# Substitutions in a minibinder against a halobacterial output domain

The target is a halobacterial output domain-containing protein, possibly just one domain of it. Its site is a mostly helical surface where hydrophobic side chains lie among acidic ones, with loop residues alongside.

Target sequence: MTISNRSSLVSFDVDSAVAVLKDVAGDSVHLCVEYDTEDFNALYVDQLTLDLYDSEREMVDHFEEVLSYVHVDFMEKDLFEEVFRDAGGVRSFATFMDHVTLVRMLVGEEGLFFTVDPDSDVTALVETVEDAIE

The starting design is an 83-residue minibinder: SELVIEVDIVFLGEHDAEVDVEVYFEGEENPSERKKRHLEILRNLIRMLTFFMASSGDFDDEAERRLVATIARMARHFLKFNN

Backbone model:
């Protein structure tokens, strides 16, 4: 059984973003979470992700810990924009791990966190999502 | 508690500097382990930014104002989550 919820938190069209991710990446996308500076909301959780936890409480506690570092992304955005002043604004971060790629797309002071298989074309996925939320 | 950020720069040459940064909540002797980790992250990011700008060979009054403004934005993001 998977979890699927509508957006209730961010001001951009994250429901369209999740829809296009599932359409383009299919079974390669495993987790989609919307967030702002105070809260998060899981929009999609596949069975593979659910199976990592003994309970929904354990899963939510882990998400809270992971997303407590969302402010680091915004601070790194400020750092890189100063260091690379001619490169324009930071739009997203990706962390390529052995078994999963973590993608954080930043929209103002809000965001979309999603996970995909490590061989996924992250640049293409980010561009597709950006087109969908315009 | 009030967030305190202290930055000290010693210029060692045109393109070299020694930077020391301390970040803490005034009066808080034993913050949580999570808060300690977040304080360390903020300290390291401020040190990296400061070292880059101070060692550029062009650290004038305008650059100093940009550094202070950027540190203030970083602190604002930090406080929204850790306050």
């Amino acid at each position: 059984m998977t979890i699927s919820n509508r957006s209730s938190l961010v001001s951009f069209d994250v429901d369209s973003a999740v829809a296009v991710l599932k359409d383009v990446a299919g079974d390669s996308v495993h987790l989609c979470v919307e967030y702002d500076t105070e809260d998060f909301n899981a929009l999609y959780v596949d069975q593979l992700t659910l199976d990592l936890y003994d309970s929904e409480r354990e899963m939510v506690d882990h998400f809270e810990e992971v997303l407590s570092y969302v402010h680091v992304d915004f601070m790194e955005k400020d750092l890189f924009e100063e260091v690379f002043r001619d490169a324009g604004g930071v739009r997203s971060f990706a962390t390529f791990m052995d078994h999963v790629t973590l993608v954080r797309m930043l929209v103002g002071e809000e965001g979309l966190f999603f996970t995909v298989d490590p061989d996924s074309d992250v640049t293409a996925l980010v561009e597709t999502v950006e087109d969908a939320i315009e | 508690s009030e967030l305190v950020i202290e930055v000290d720069i010693v210029f060692l040459g045109e393109h070299d500097a020694e930077v020391d940064v301390e970040v803490y909540f005034e009066g808080e002797e034993n913050p949580s382990e999570r808060k300690k980790r977040h304080l360390e992250i903020l300290r390291n990011l401020i040190r990296m930014l400061t070292f880059f700008m101070a060692s550029s060979g062009d650290f004038d009054d305008e650059a100093e104002r940009r550094l202070v403004a950027t540190i203030a934005r970083m602190a604002r993001h930090f406080l929204k989550f850790n306050n």

Binder helix 1 runs along the target from E65 to V83, while helix 2 meets target H71, F74, D78 and E82 and reaches loop residues such as T37 and E109. All structures and binding changes here are computed predictions, not experimental observations. Each variant is built on the running best and compared with it.

## Around target H71, F74 and M75

The first variant, L42K/F78R, puts a positive charge on each helix. Binder L42 on helix 1 grazes target M75, and F78 on helix 2 grazes target H71 and M75. Predicted engagement of the target wanes sharply. Neither new side chain can be placed, because the variant has no reliable bound arrangement. Charge near the methionine is plausibly costly, but the two effects cannot be separated here. The starting design stays.

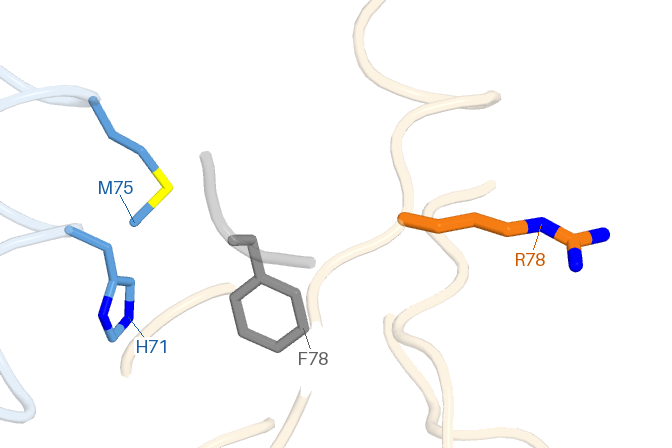
F78R near target H71 and M75, with the variant laid onto the earlier design's pose: old side chain gray, new one orange, target residues blue. Throughout, dashed lines are the polar contacts of just the one model drawn; the text follows the consensus of the predictions, so the two can differ.

A75S/H77Y changes helix 2, where binder A75 has no consistent target contact and H77 rests against target F74. Assessed in the model, this binder performs like the running best. S75 also lacks a steady partner, while Y77 spreads across target T37, F74, M75 and E109, and binder R66 loses its packing with target R85. The wider footprint brings no evident benefit, and the pair is dropped.

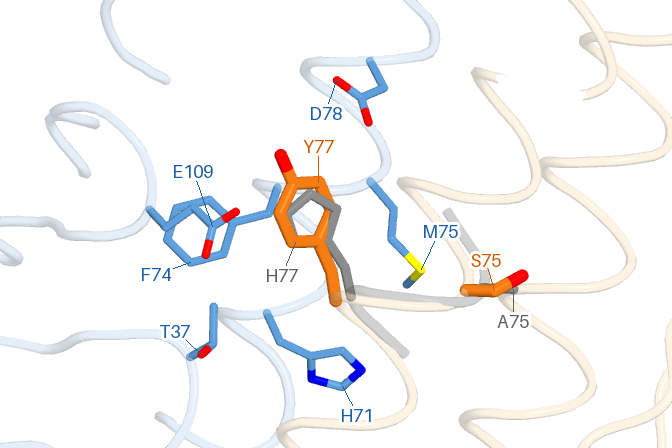
H77Y and A75S with target T37, H71, F74, M75, D78 and E109.

F78Q changes only the binder phenylalanine that brushes target H71 and M75. If it is introduced, the predicted verdict for binding is severe impairment. Again no dependable complex emerges. Glutamine is neutral, so a polar side chain seems enough to do harm here, even though the original contacts look slight. F78 stays.

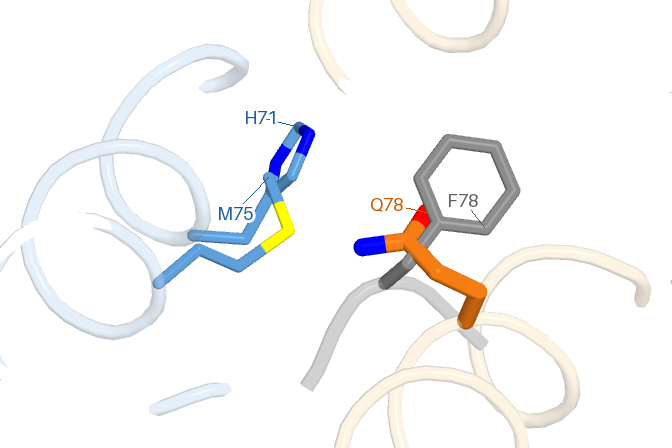
F78Q near target H71 and M75, with the variant laid onto the earlier design's pose.

L42F puts an aromatic ring in place of the helix 1 leucine that just reaches target M75. The mutant is expected to bind more avidly than the running best. F42 settles against M75, and binder F78 now does too, although binder M74 loses target L79. Methionine's flexible, polarizable side chain pairs well with aromatic rings, and phenylalanine probably fills space that leucine leaves open. L42F is carried forward.

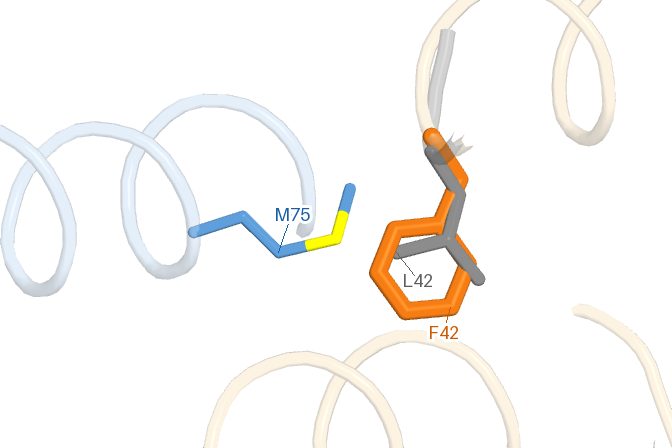
L42F beside target M75.

## Along binder helix 2

R66N removes a binder arginine that forms a salt bridge with target E82 but also lies against the like-charged target R85. Modelled engagement persists essentially unchanged. N66 only skims both residues. Losing an attraction and a repulsion together may roughly cancel, and the running best keeps R66.

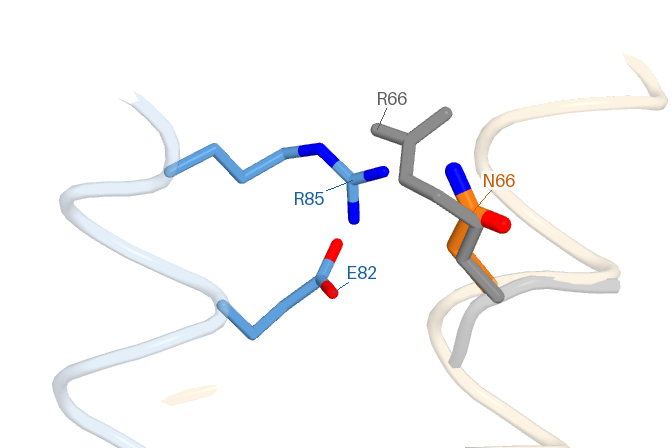
R66N with target E82 and R85.

H77D places an acid where the binder histidine now touches target F74 and E109. On assessment, its predicted binding is about that of the running best. D77 keeps the F74 contact but sits close to the negative charges of target D78 and E109, while binder M48 gains contact with target L79. That gain may offset the repulsion, or solvent may screen the charges. H77 stays.

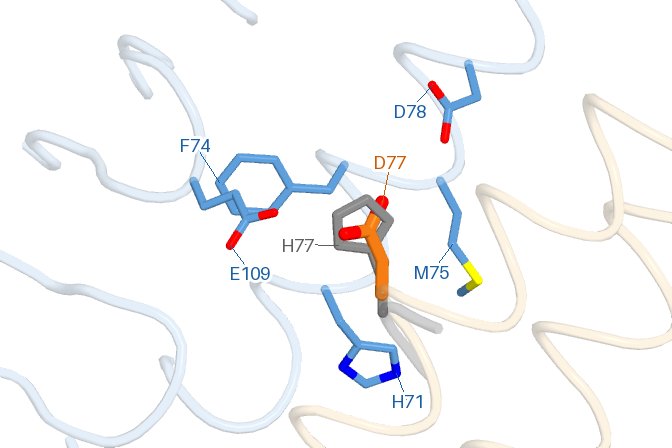
H77D among target H71, F74, M75, D78 and E109.

F78G removes the binder ring that, in the running best, lies against target H71 and M75. With this substitution, the computed verdict for binding is impairment. Glycine hardly reaches either residue. Binder H77 gains hydrogen bonds to target D78 and E109, and binder N82 loses one to target H71. Lost packing and glycine's poor helix propensity are both plausible causes, and the variant is set aside.

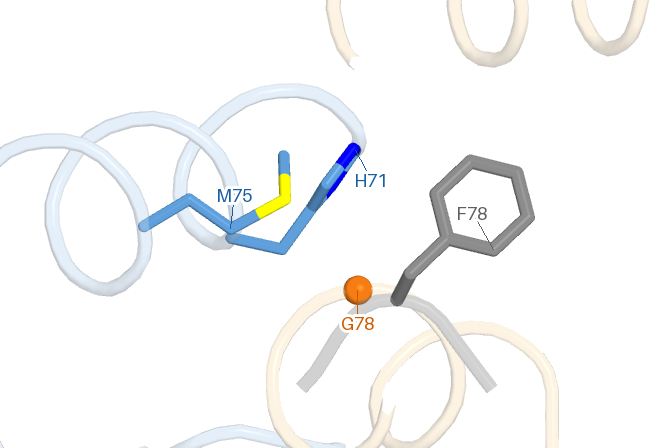
F78G with target H71 and M75.

R73K/F81V keeps one positive charge and shrinks one hydrophobic side chain. Binder R73 by now only grazes target D78, while F81 contacts target T37, S68, V70 and H71. The mutant should, by prediction, bind more avidly than the running best. K73 still grazes D78, and V81 retains only H71. Binder H77 gains packing with target M75 and a hydrogen bond to D78, and binder K80 shifts from target T37 to E38. Binder F78 loses M75, and binder N82 loses its hydrogen bond to H71. Helix 2 may be seating itself more comfortably, though neither substitution can be credited alone. Both are carried forward.

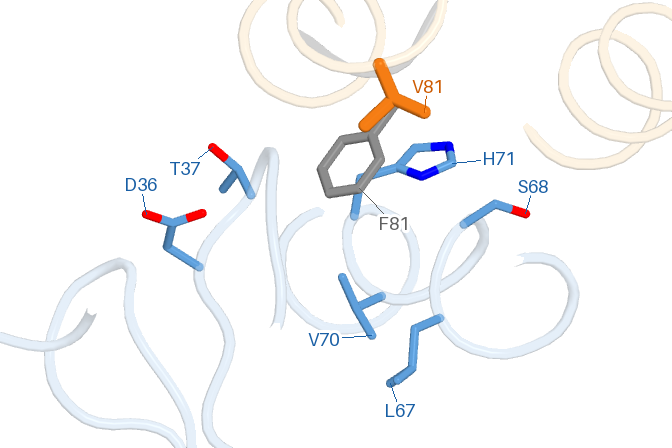
F81V with target D36, T37, L67, S68, V70 and H71.

L67A trims a helix 2 leucine that has no lasting contact with the target. Predicted engagement remains about the same. A67 makes no steady contact either, and binder L45 loses its packing with target L79. The leucine appears to contribute little to binding, but the substitution offers no gain and is not kept.

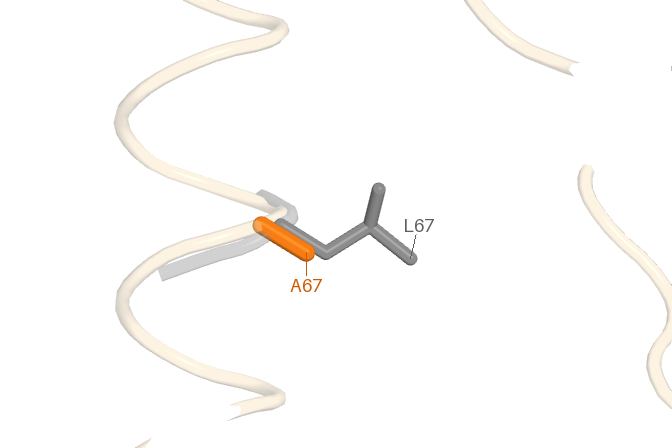
L67A, with no target residue close enough to be drawn.

F78R now comes alone, replacing a binder ring that rests on target H71. Assessed computationally, the binder underperforms the running best by a wide margin. R78 still lies against H71. Binder K73 gains a salt bridge to target D78, and binder H77 trades its packing with target M75 for a hydrogen bond to E109. Further away, binder R34 loses its salt bridge to target E65, and R66 its packing with target R85. Arginine is thus damaging without L42K, probably because this position needs a nonpolar group. F78 stays.

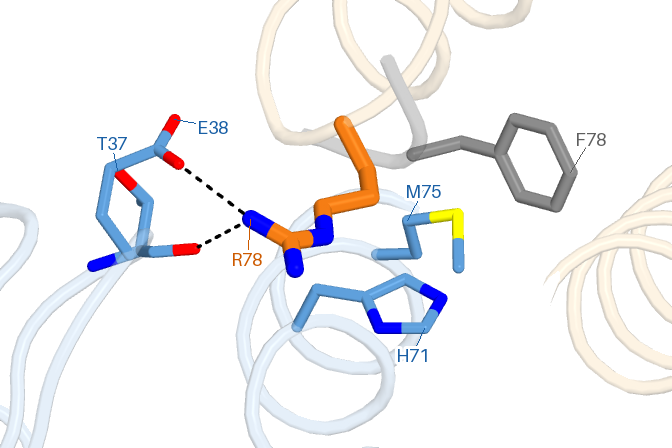
F78R with target T37, E38, H71 and M75.

## Binder helix 1 at target E65 and Y69

R37I replaces a binder arginine that makes a salt bridge with target E65 and a hydrogen bond to target Y69. If it is introduced, the predicted result is a large impairment of binding. I37 touches Y69 but can make neither polar interaction. Binder F78 also loses target H71, and K80 moves from target E38 back to T37. Leaving polar target groups unpartnered may be the cost, and the variant is dropped.

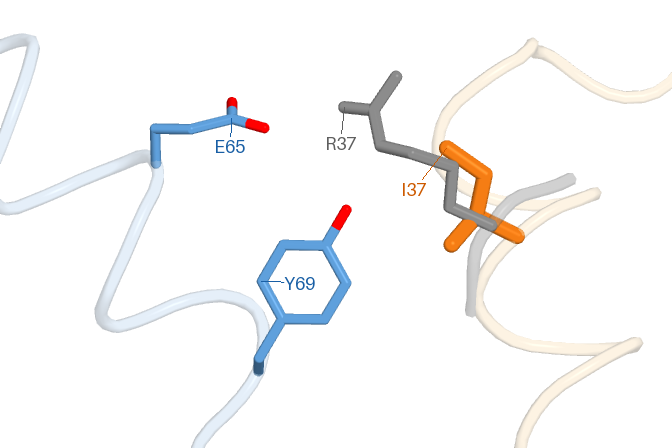
R37I with target E65 and Y69.

R37N exchanges the same arginine, with its links to target E65 and Y69, for a short neutral amide. This mutant is predicted to bind more avidly than the running best. N37 gives up the salt bridge but keeps a hydrogen bond to Y69 and nestles against it, while binder H38 gains a hydrogen bond to the backbone of target S68. Isoleucine and asparagine both forfeit E65, so the Y69 hydrogen bond is a likelier explanation of their difference, perhaps helped by a closer fit of the helix. R37N is carried forward.

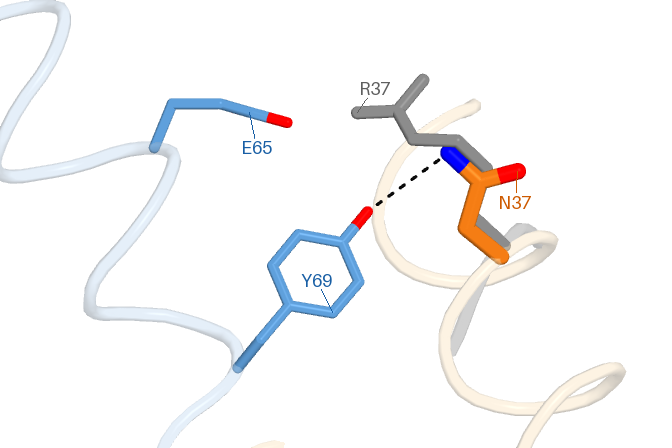
R37N with target E65 and Y69.

## The target's helical face from H71 to E82

M53N/N82Y alters both helices. Binder M53 on helix 1 lies against target E82, and binder N82 on helix 2 brushes target H71. Computed engagement of the target wanes. N53 scarcely reaches E82, and Y82 finds no stable partner. Binder F78 regains target M75, while binder M74 loses target L79, a contact present again in the running best. Reduced packing at position 53 could be responsible, but the tyrosine cannot be excluded. Neither is kept.

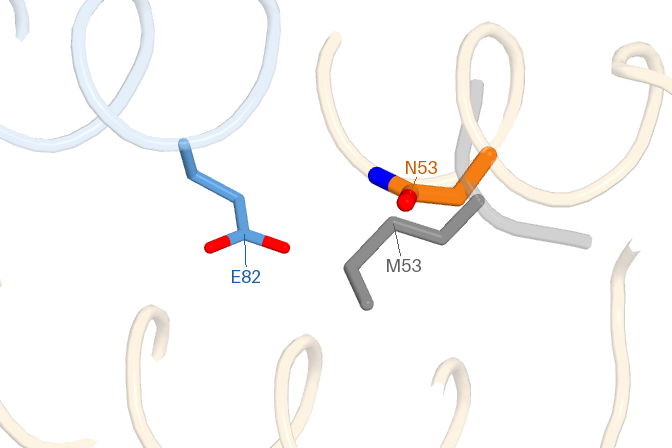
M53N beside target E82.

F42W enlarges the binder ring that sits against target M75. In the modelled assessment, the binder falls far short of the running best. W42 still contacts M75, and binder M74 loses target L79. That loss also accompanies the favorable L42F, so the contacts do not explain the result. Possibly there is a size optimum, with leucine too small and tryptophan too bulky. F42 stays.

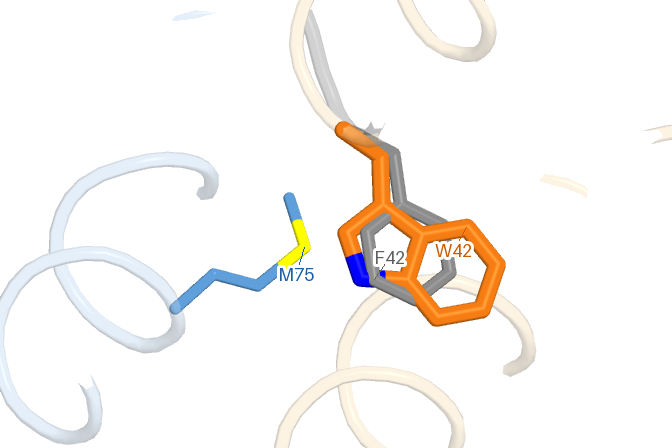
F42W beside target M75.

F78E puts an acid in place of the binder ring resting on target H71. If it is introduced, the expected verdict for binding is severe impairment. E78 forms a hydrogen bond to H71 and touches target M75, but binder H38, L45 and M74 lose their packing with target S68, E76 and L79, respectively. The new hydrogen bond probably cannot repay the cost of drawing a carboxylate out of water, in line with the other polar replacements here. The variant is dropped.

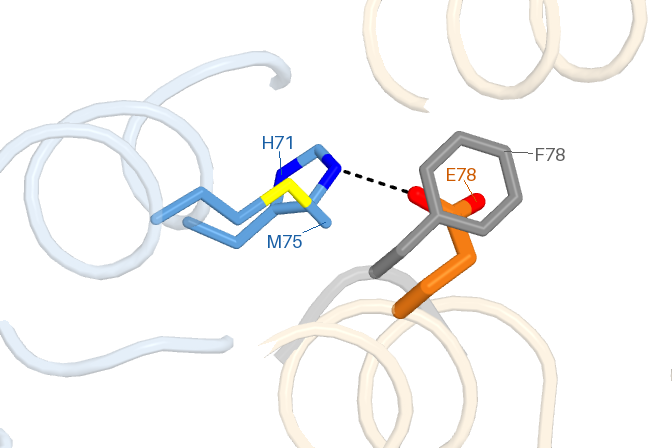
F78E with target H71 and M75.

T70H introduces a ring where a small helix 2 threonine meets target D78. The mutant is predicted to bind far less avidly than the running best. H70 instead lies against target E82 and forms a hydrogen bond to it. Binder K73 gains a salt bridge to D78 and F78 regains target M75, but binder L45, R66 and H77 lose packing with target E76, R85 and M75, respectively. The larger side chain may disturb the seating of both helices. T70 stays.

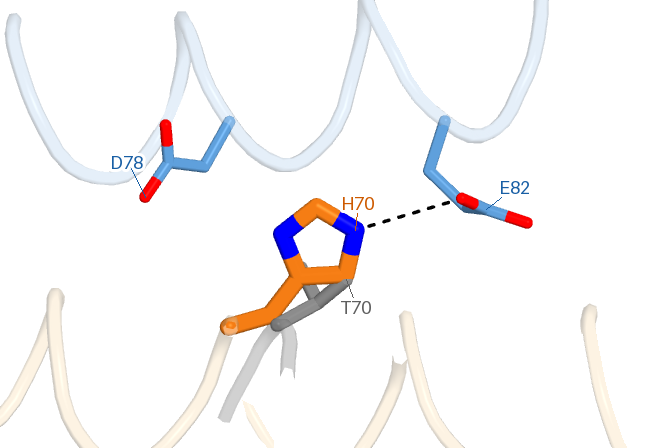
T70H with target D78 and E82.

H77F replaces the binder histidine that contacts target F74, M75 and E109 and forms a hydrogen bond to target D78. Predicted engagement persists largely unchanged. F77 keeps F74 and E109 and adds target T37, while giving up M75 and the hydrogen bond. Every residue tried here retains the F74 contact, which may be all this position needs. H77 stays.

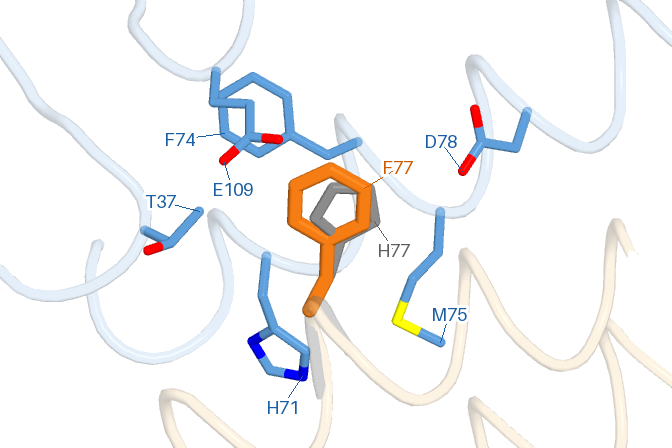
H77F among target T37, H71, F74, M75, D78 and E109.

## The whole interface

The overall best design carries R37N/L42F/R73K/F81V. It is predicted to bind far better than the start, and its interface is modelled with confidence.

Final sequence: SELVIEVDIVFLGEHDAEVDVEVYFEGEENPSERKKNHLEIFRNLIRMLTFFMASSGDFDDEAERRLVATIAKMARHFLKVNN

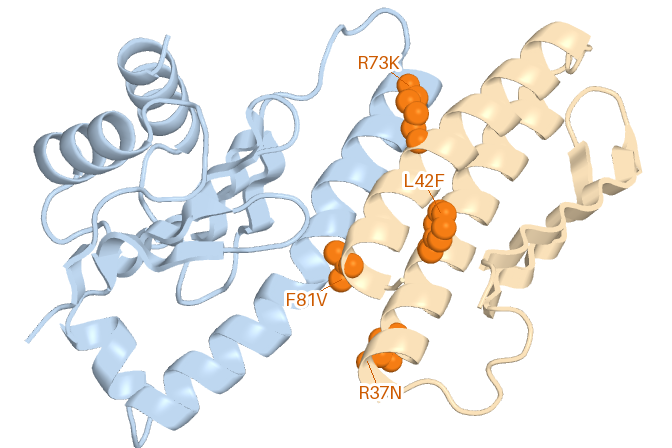
The final complex, target pale blue and binder pale orange, with side chains that differ from the start as orange spheres.

The predictions favor a nonpolar center around target H71 and M75, with phenylalanine at binder positions 42 and 78. At position 37 they favor a short polar side chain that keeps the hydrogen bond to target Y69. On helix 2, compact threonine suits position 70, and K73 and V81 are favored as a pair. Binder I41, L45, L49, F52 and M74 extend the hydrophobic face, H38 meets target S68, and binder R34, R76 and K80 pair with target acids, though no variant tests these residues.

Binder positions 66, 67, 75 and 77 tolerate the replacements tried, without predicted gain. The predictions argue against polar, charged or absent side chains at 78, tryptophan at 42, isoleucine at 37, histidine at 70 and the M53N/N82Y pair. Overall, they favor side chains matched in size and polarity to their surroundings over those that simply add contacts.